# Fitting a minibinder to a charged face of acylphosphatase

A protein surface rich in charged and polar side chains is already well served by water, and a binder must compensate for the solvation it strips away. This site on an acylphosphatase from Planctomycetia poses that problem, with acidic and basic residues mixed across strand and helix. The binder is an 84-residue minibinder.

Target sequence: MANSLQCRVVHFEGTVQGVGFRYTTRGIAEDFSVAGFVRNLRDGRVEVVVQGEPNEVERFLRAVEDRLGHYITAKSEDFVSPAADLTSFEIRC

Starting binder sequence: DLAEFARSAFTEVYWGKDFTAYVPPEPRKTGDGEEVLVYTIIVRTGDRQRRLTITFPASEFKDDKSRQKVKRRLVRAAKRLAKQ

A model of the two together, with the target as the first chain:
Amino acid sequence: MANSLQCRVVHFEGTVQGVGFRYTTRGIAEDFSVAGFVRNLRDGRVEVVVQGEPNEVERFLRAVEDRLGHYITAKSEDFVSPAADLTSFEIRC
Amino acid sequence: DLAEFARSAFTEVYWGKDFTAYVPPEPRKTGDGEEVLVYTIIVRTGDRQRRLTITFPASEFKDDKSRQKVKRRLVRAAKRLAKQ
Repeated sequence: MANSLQCRVVHFEGTVQGVGFRYTTRGIAEDFSVAGFVRNLRDGRVEVVVQGEPNEVERFLRAVEDRLGHYITAKSEDFVSPAADLTSFEIRC
Repeated sequence: DLAEFARSAFTEVYWGKDFTAYVPPEPRKTGDGEEVLVYTIIVRTGDRQRRLTITFPASEFKDDKSRQKVKRRLVRAAKRLAKQ
């Protein structure tokens, strides 16, 4: 029986840095059973790594996009193998 | 048309790969009332799945000059995804 954990590496493009994106994303994560992190990339993108039950991950990302979507012009997602060392959702540098 | 336009850009980048491209039949309104078109492509390689979602104001599709700019942006975004 397959484990139900899903992990996504998501990159947001747009006016996504300098607008409180990371702090808003962490705040949203408190409402969901997800682990991972958010960080700014040097190329101007924001990276979100998020892991949890597939429905929880989808709801979390939808909430991020609902609140921050006006900053976002493109999103890419990579569905990757779950990581054992993700425990909570945090901001990384 | 809009679907053919987007599909040609994605096919050029993802030739020979398992991909699916979606173009909505009509513009979608944002929370502030702006009309947008949301393009989605899903690319699968072995066990890995990647998804690109990119949003354009519907007004960018009103003339040929604006449409060419959209195509260039789609190709650039698709190439970045292919590099990951």

All structures and outcomes here are computational predictions, not measurements. Each variant is compared with the parent sequence, meaning the best design up to that point.

## The binder's fourth strand and third helix

The T53S variant shows essentially unchanged predicted binding. Serine keeps the hydroxyl of this fourth-strand threonine and drops its methyl group. Neither version has a reliable placement on the target, so contacts cannot be compared, and the starting design remains the parent sequence.

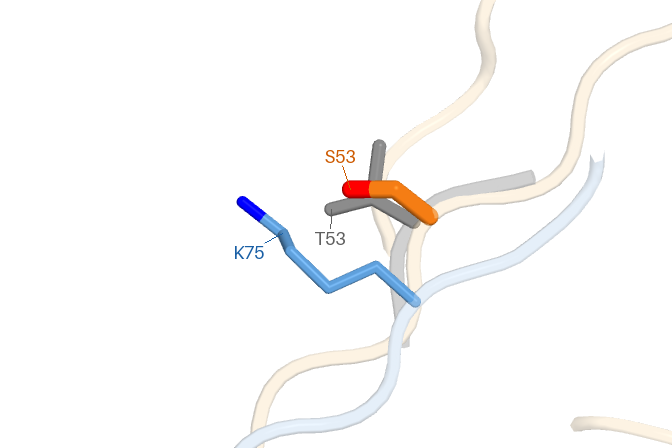
T53S near target K75, with the old side chain in gray, the new one in orange and target residues in blue. These views use one predicted model apiece and draw its polar contacts as dashes; a bond that most other predictions lack is treated as absent in the text.

It would seem that L52M leaves predicted affinity lower. One position earlier on the strand, a branched hydrophobic side chain becomes a longer, more flexible one. The complex is still too uncertain to supply a reason, and L52 stays.

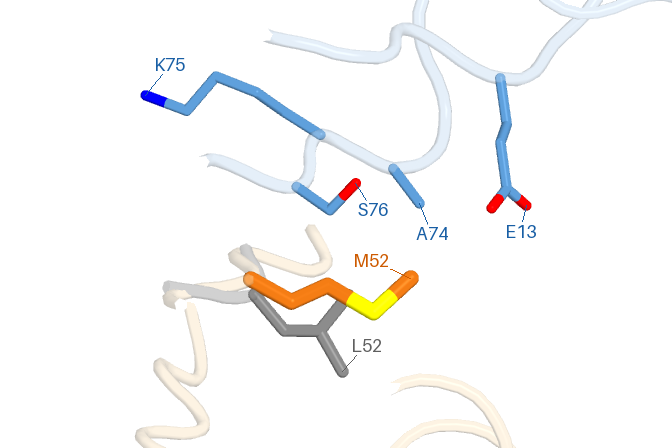
L52M with target E13, A74, K75 and S76.

For the binder carrying I54R, modelled association is disfavored relative to the parent sequence. Arginine puts a charge in place of a hydrophobic, β-branched residue well suited to a strand. That may be costly, although no trustworthy contacts are available to support the idea.

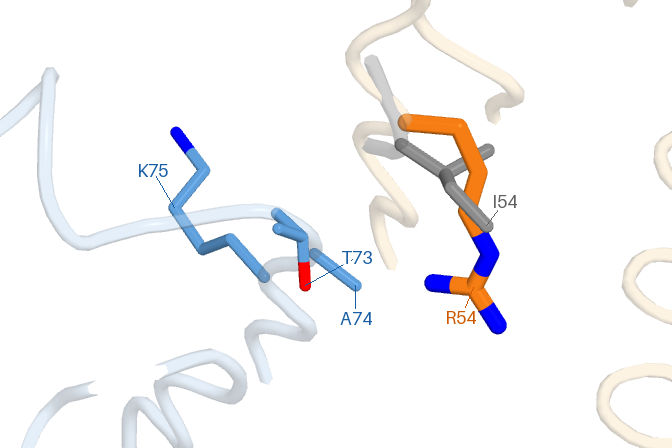
I54R with target T73, A74 and K75.

If L52V+R80H goes ahead, the parent sequence is expected to remain the better binder. The pair shortens a fourth-strand side chain and replaces a third-helix arginine with a mostly neutral histidine. With the binding geometry unresolved, neither substitution can be singled out.

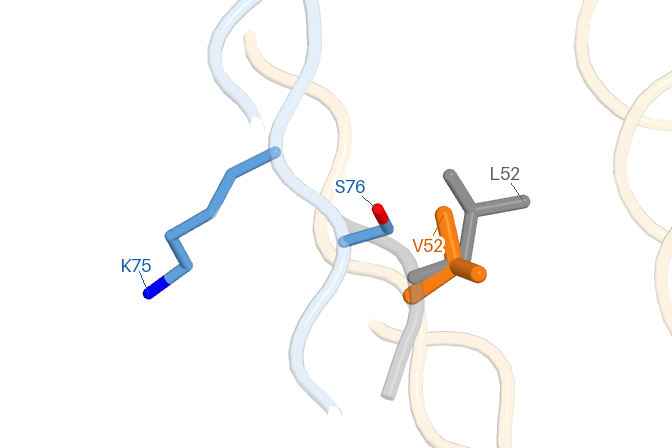
L52V with target K75 and S76.

The sequence containing R48E is predicted to bind more loosely. This reverses a charge on the fourth strand. Repulsion from the site's acidic residues is plausible, but neither design settles clearly enough against the target to show it.

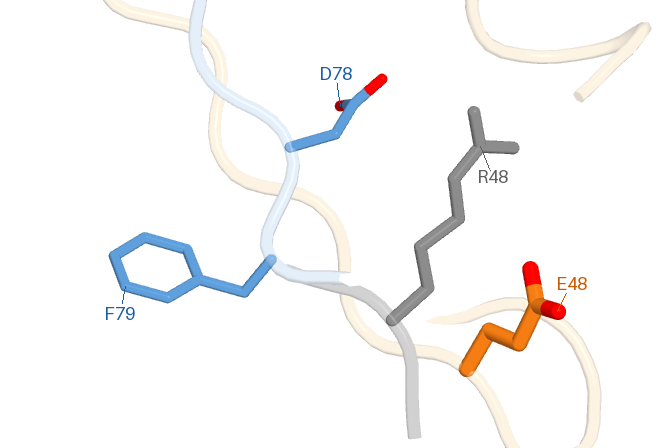
R48E with target D78 and F79.

Swapping in R51Q+I54M gives a weaker binder in the predictions. The fourth strand loses a positive charge at one position and β-branching at another. Their effects cannot be separated, and there is still no dependable interface to inspect.

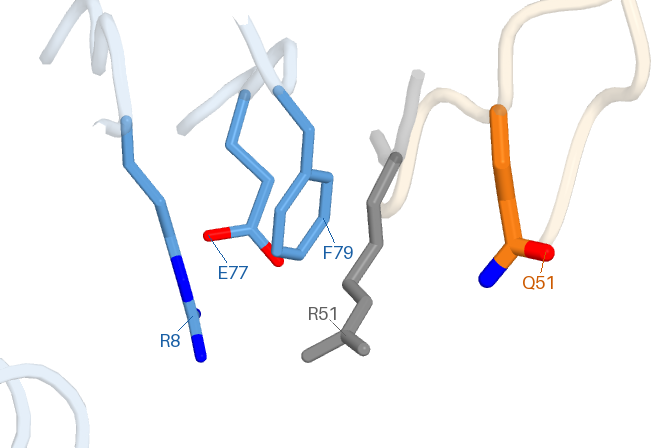
R51Q with target R8, E77 and F79.

The R51Y+R80Y variant shows poorer computed binding. Arginines in the fourth strand and third helix both become neutral aromatics, which cannot form salt bridges. The binder's position remains uncertain, leaving the cause open, and the starting design is retained.

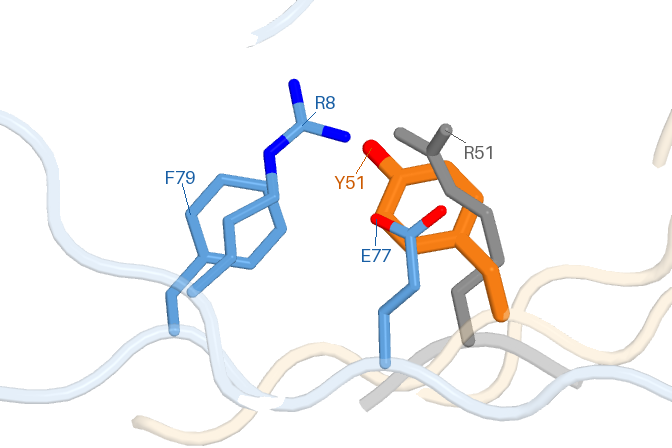
R51Y with target R8, E77 and F79.

## Along the target strand from T73 to F79

It would seem that G31D+Q49R leaves predicted affinity higher, and the pair is carried forward. A credible complex now emerges. Binder R49, in the fourth strand, forms a main-chain hydrogen bond with target F79 and rests against that residue, while binder D31, in a loop, has no consistent partner.

The backbone bond suggests that binder and target strands pair as they would within a β-sheet. Such a bond does not require arginine, however, and replacing glycine could help by restraining the loop, so the credit belongs to the substitutions jointly.

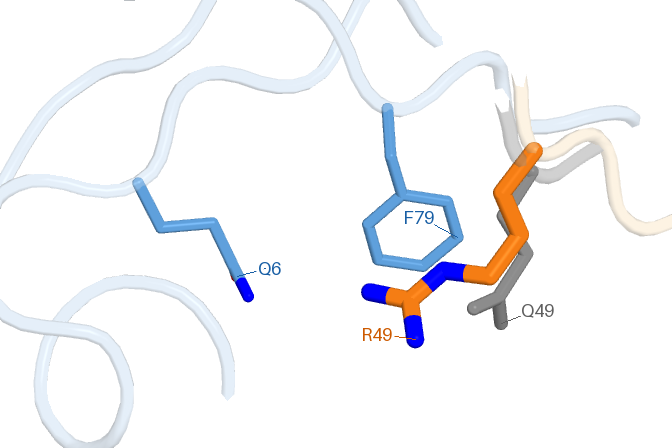
Q49R with target Q6 and F79.

For the binder carrying R51L, predicted association is less favorable than for the parent sequence. Binder R51 pairs its backbone with target E77, forms a salt bridge to it, and lies against both E77 and F79. With leucine, the complex is no longer well defined. The arginine's attraction to a carboxylate apparently outweighs its closeness to the positive target R8.

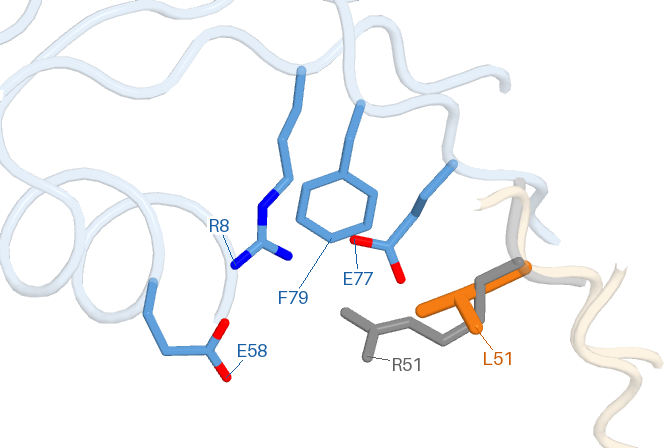
R51L with target R8, E58, E77 and F79.

If R73S is made, the parent sequence is predicted to be the better binder. Binder R73, in the third helix, only grazes target T73 and A74, yet the serine variant cannot be placed reliably. Such light contact does not explain the loss; serine's lower helix propensity may contribute.

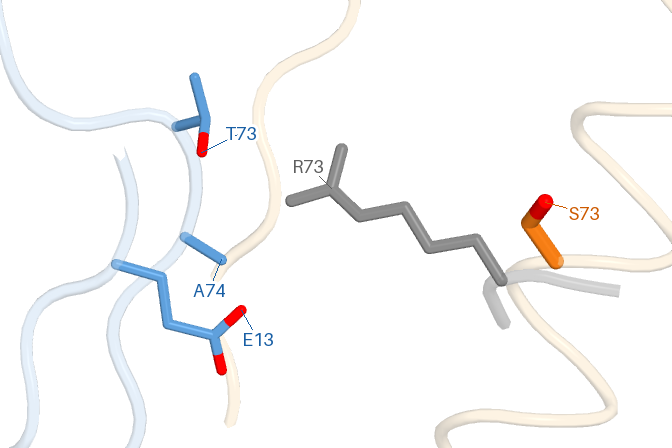
Binder substitution R73S with target E13, T73 and A74.

The sequence containing R51Y is modelled to bind far more loosely. Tyrosine could in principle stack with target F79, but it cannot reproduce the salt bridge to target E77, and the binding geometry again becomes uncertain. Together with leucine, this suggests that bulk is a poor replacement for a long, positive side chain here.

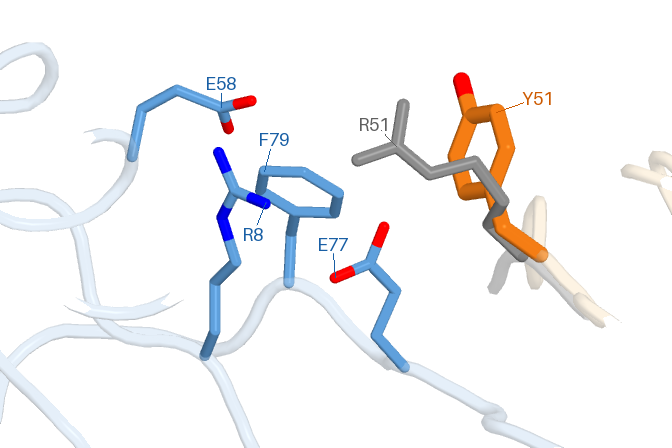
R51Y with target R8, E58, E77 and F79.

Swapping in T55S yields a stronger predicted binder, which becomes the parent sequence. Threonine at this fourth-strand position only brushes target T73, whereas serine forms a backbone hydrogen bond with it. Elsewhere, binder R80 comes to lie against target R45. Since the new bond involves the main chain, removing the methyl group may simply let the strands approach more closely.

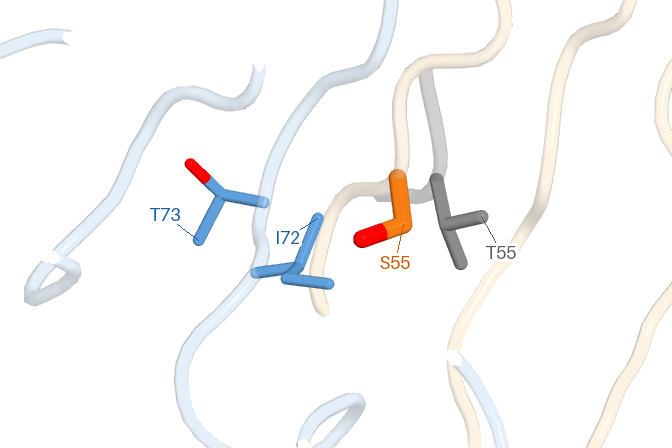
T55S with target I72 and T73.

## The target helix around D66

The T30L variant shows far better predicted binding and is carried forward. On the binder's second strand, T30 has no lasting contact with the target, but leucine nestles against target D66, G69 and H70. Glycine lacks a side chain, so G69 probably leaves a shallow hollow that a larger nonpolar group can cover.

Neighboring residues engage too. Binder D31 gains a backbone hydrogen bond with target D66, and binder R28 forms a salt bridge with target E65 while approaching the like-charged R62. Binder I54 loses its packing against target A74, binder R73 loses a hydrogen bond to target T73, and binder R80 moves away from the positive charge of target R45. The benefit may therefore reflect a broader repositioning as well as the leucine's own fit.

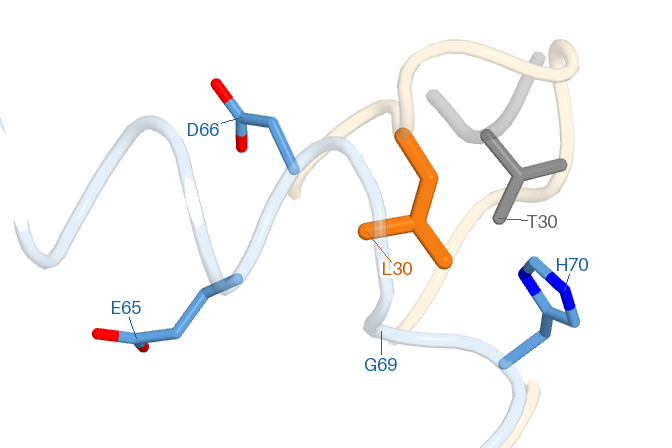
T30L with target E65, D66, G69 and H70, the previous binder superimposed on the new pose.

## The paired strands and their flanks

It would seem that R51L+R80E leaves computed affinity far lower. In the current parent sequence, binder R51 forms its salt bridge with target E58. Leucine preserves the backbone bond to target E77 and the packing against E77 and F79, but loses that bridge. Meanwhile, R80E removes a salt bridge to target E13, and binder Q84 loses its hydrogen bond to the same glutamate. Lost charge pairing is a likely cause, although each substitution's share is unknown.

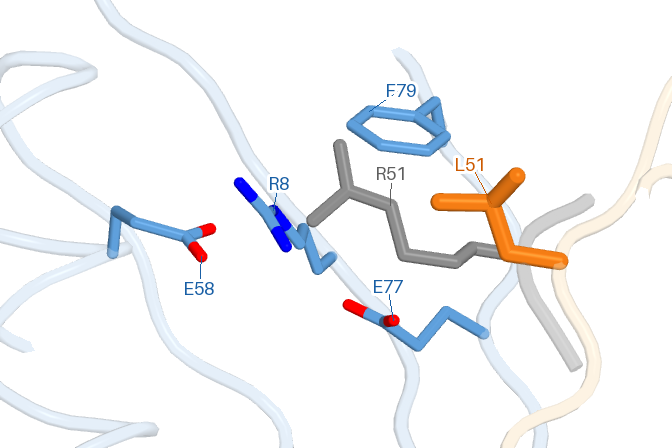
R51L with target R8, E58, E77 and F79.

For the binder carrying R51L+T53S, modelled association is strongly disfavored. In the parent sequence, R51 engages target E58, E77 and F79, while T53 lies against target K75 and pairs with its backbone. The variant has no dependable placement at all. This fits the earlier sensitivity of position 51 but does not isolate it.

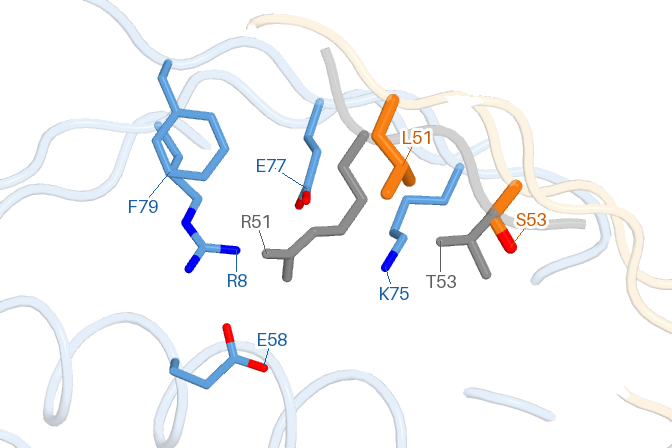
R51L+T53S with target R8, E58, K75, E77 and F79.

If T53S goes ahead alone, the parent sequence is expected to bind better. Serine retains both the backbone bond and the packing with target K75, so the contacts offer no explanation. Threonine's greater strand preference might matter once the strands are paired, which would fit the neutral result in the starting design. The same exchange is favored at position 55, a reminder that each position needs its own test.

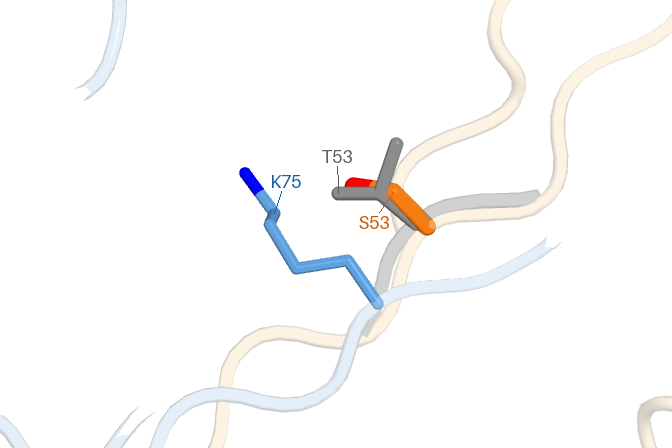
T53S with target K75.

The sequence containing I54L is predicted to bind far more loosely. Isoleucine only skims target T73 and A74, whereas leucine sits against A74, and binder D32 and E34 gain contacts with target H70. However, binder L30 loses its packing with target D66, binder R50 its salt bridge to target D78, and binder Q84 its hydrogen bond to target E13. Moving the side chain's branch point appears to disturb the fit across the interface.

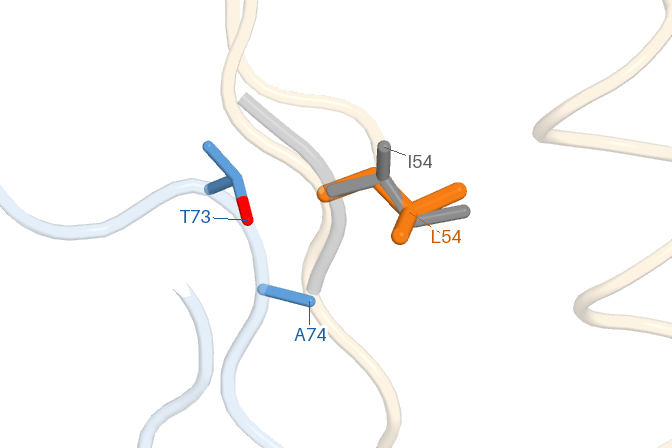
I54L with target T73 and A74.

## The binder's second and third strands

Swapping in V36R leaves a much weaker predicted binder. This third-strand valine has no persistent target contact, and arginine only just reaches target T73. Binder I54 and R73 regain their contacts with target A74 and T73, respectively, but binder R28 loses its salt bridge to target E65, and binder L30 slips off target D66. The long, charged residue may shift the binder away from the target helix.

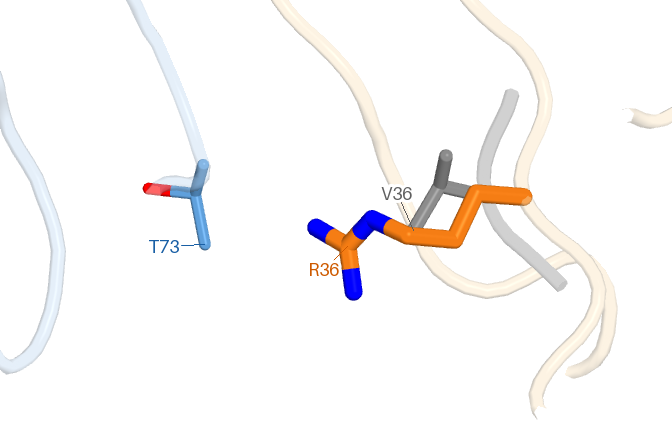
V36R with target T73, the previous binder superimposed on the new pose.

The R28K variant shows far poorer predicted binding. Lysine keeps the charge at this second-strand position but holds no steady contact, so the salt bridge to target E65 disappears. Binder L30 also leaves target D66, G69 and H70, and new contacts from binder I54 and S55 to the target strand do not compensate. Arginine's longer reach and broad guanidinium group may be what keeps this region seated.

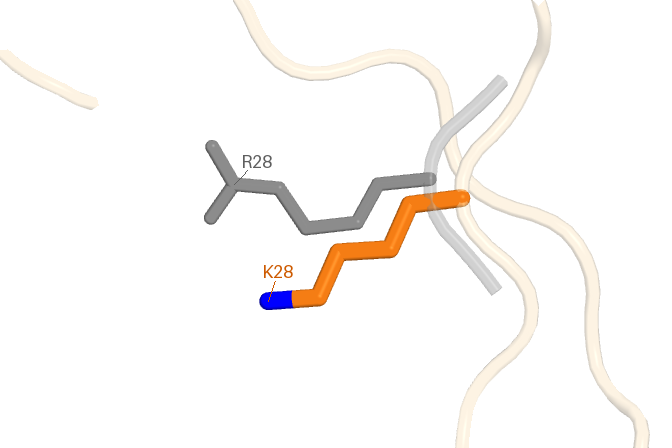
R28K, with the previous binder superimposed on the new pose.

## The whole interface

The best design carries T30L+G31D+Q49R+T55S. It is predicted to bind far better than the starting design, with a confidently modelled interface.

Final binder sequence: DLAEFARSAFTEVYWGKDFTAYVPPEPRKLDDGEEVLVYTIIVRTGDRRRRLTISFPASEFKDDKSRQKVKRRLVRAAKRLAKQ

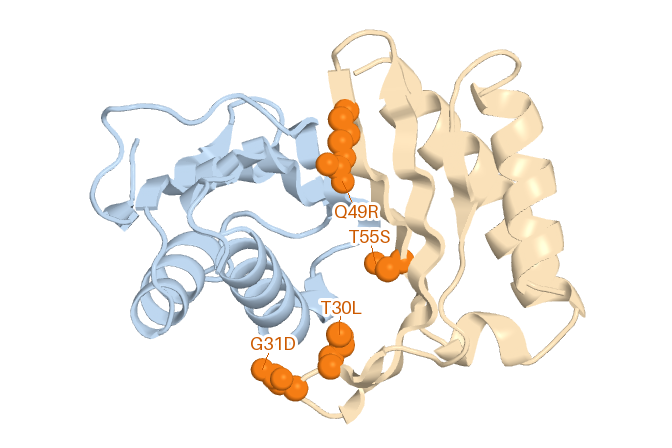
The final complex, with the target in pale blue, the binder in pale orange and side chains that differ from the start as orange spheres.

The predictions favor a binder that pairs with the target strand and also covers the nearby helix. Binder R49, R51, T53 and S55 supply backbone hydrogen bonds to target F79, E77, K75 and T73, respectively, with threonine preferred at 53 and the smaller serine at 55. At the helix, they favor a nonpolar leucine at binder position 30, beside the backbone bond from binder D31 to target D66.

Around these contacts, the modelled interface matches binder arginines to target carboxylates: R28 to E65, R48 and R50 to D78, R51 to E58, and R80 to E13. The predictions argue against neutralizing binder position 51, reversing the charge at 48, shortening R73 to serine, or placing arginine at the hydrophobic positions 36 and 54. They also disfavor the conservative-looking L52M, I54L and R28K, which suggests that this target selects for side-chain shape as well as charge.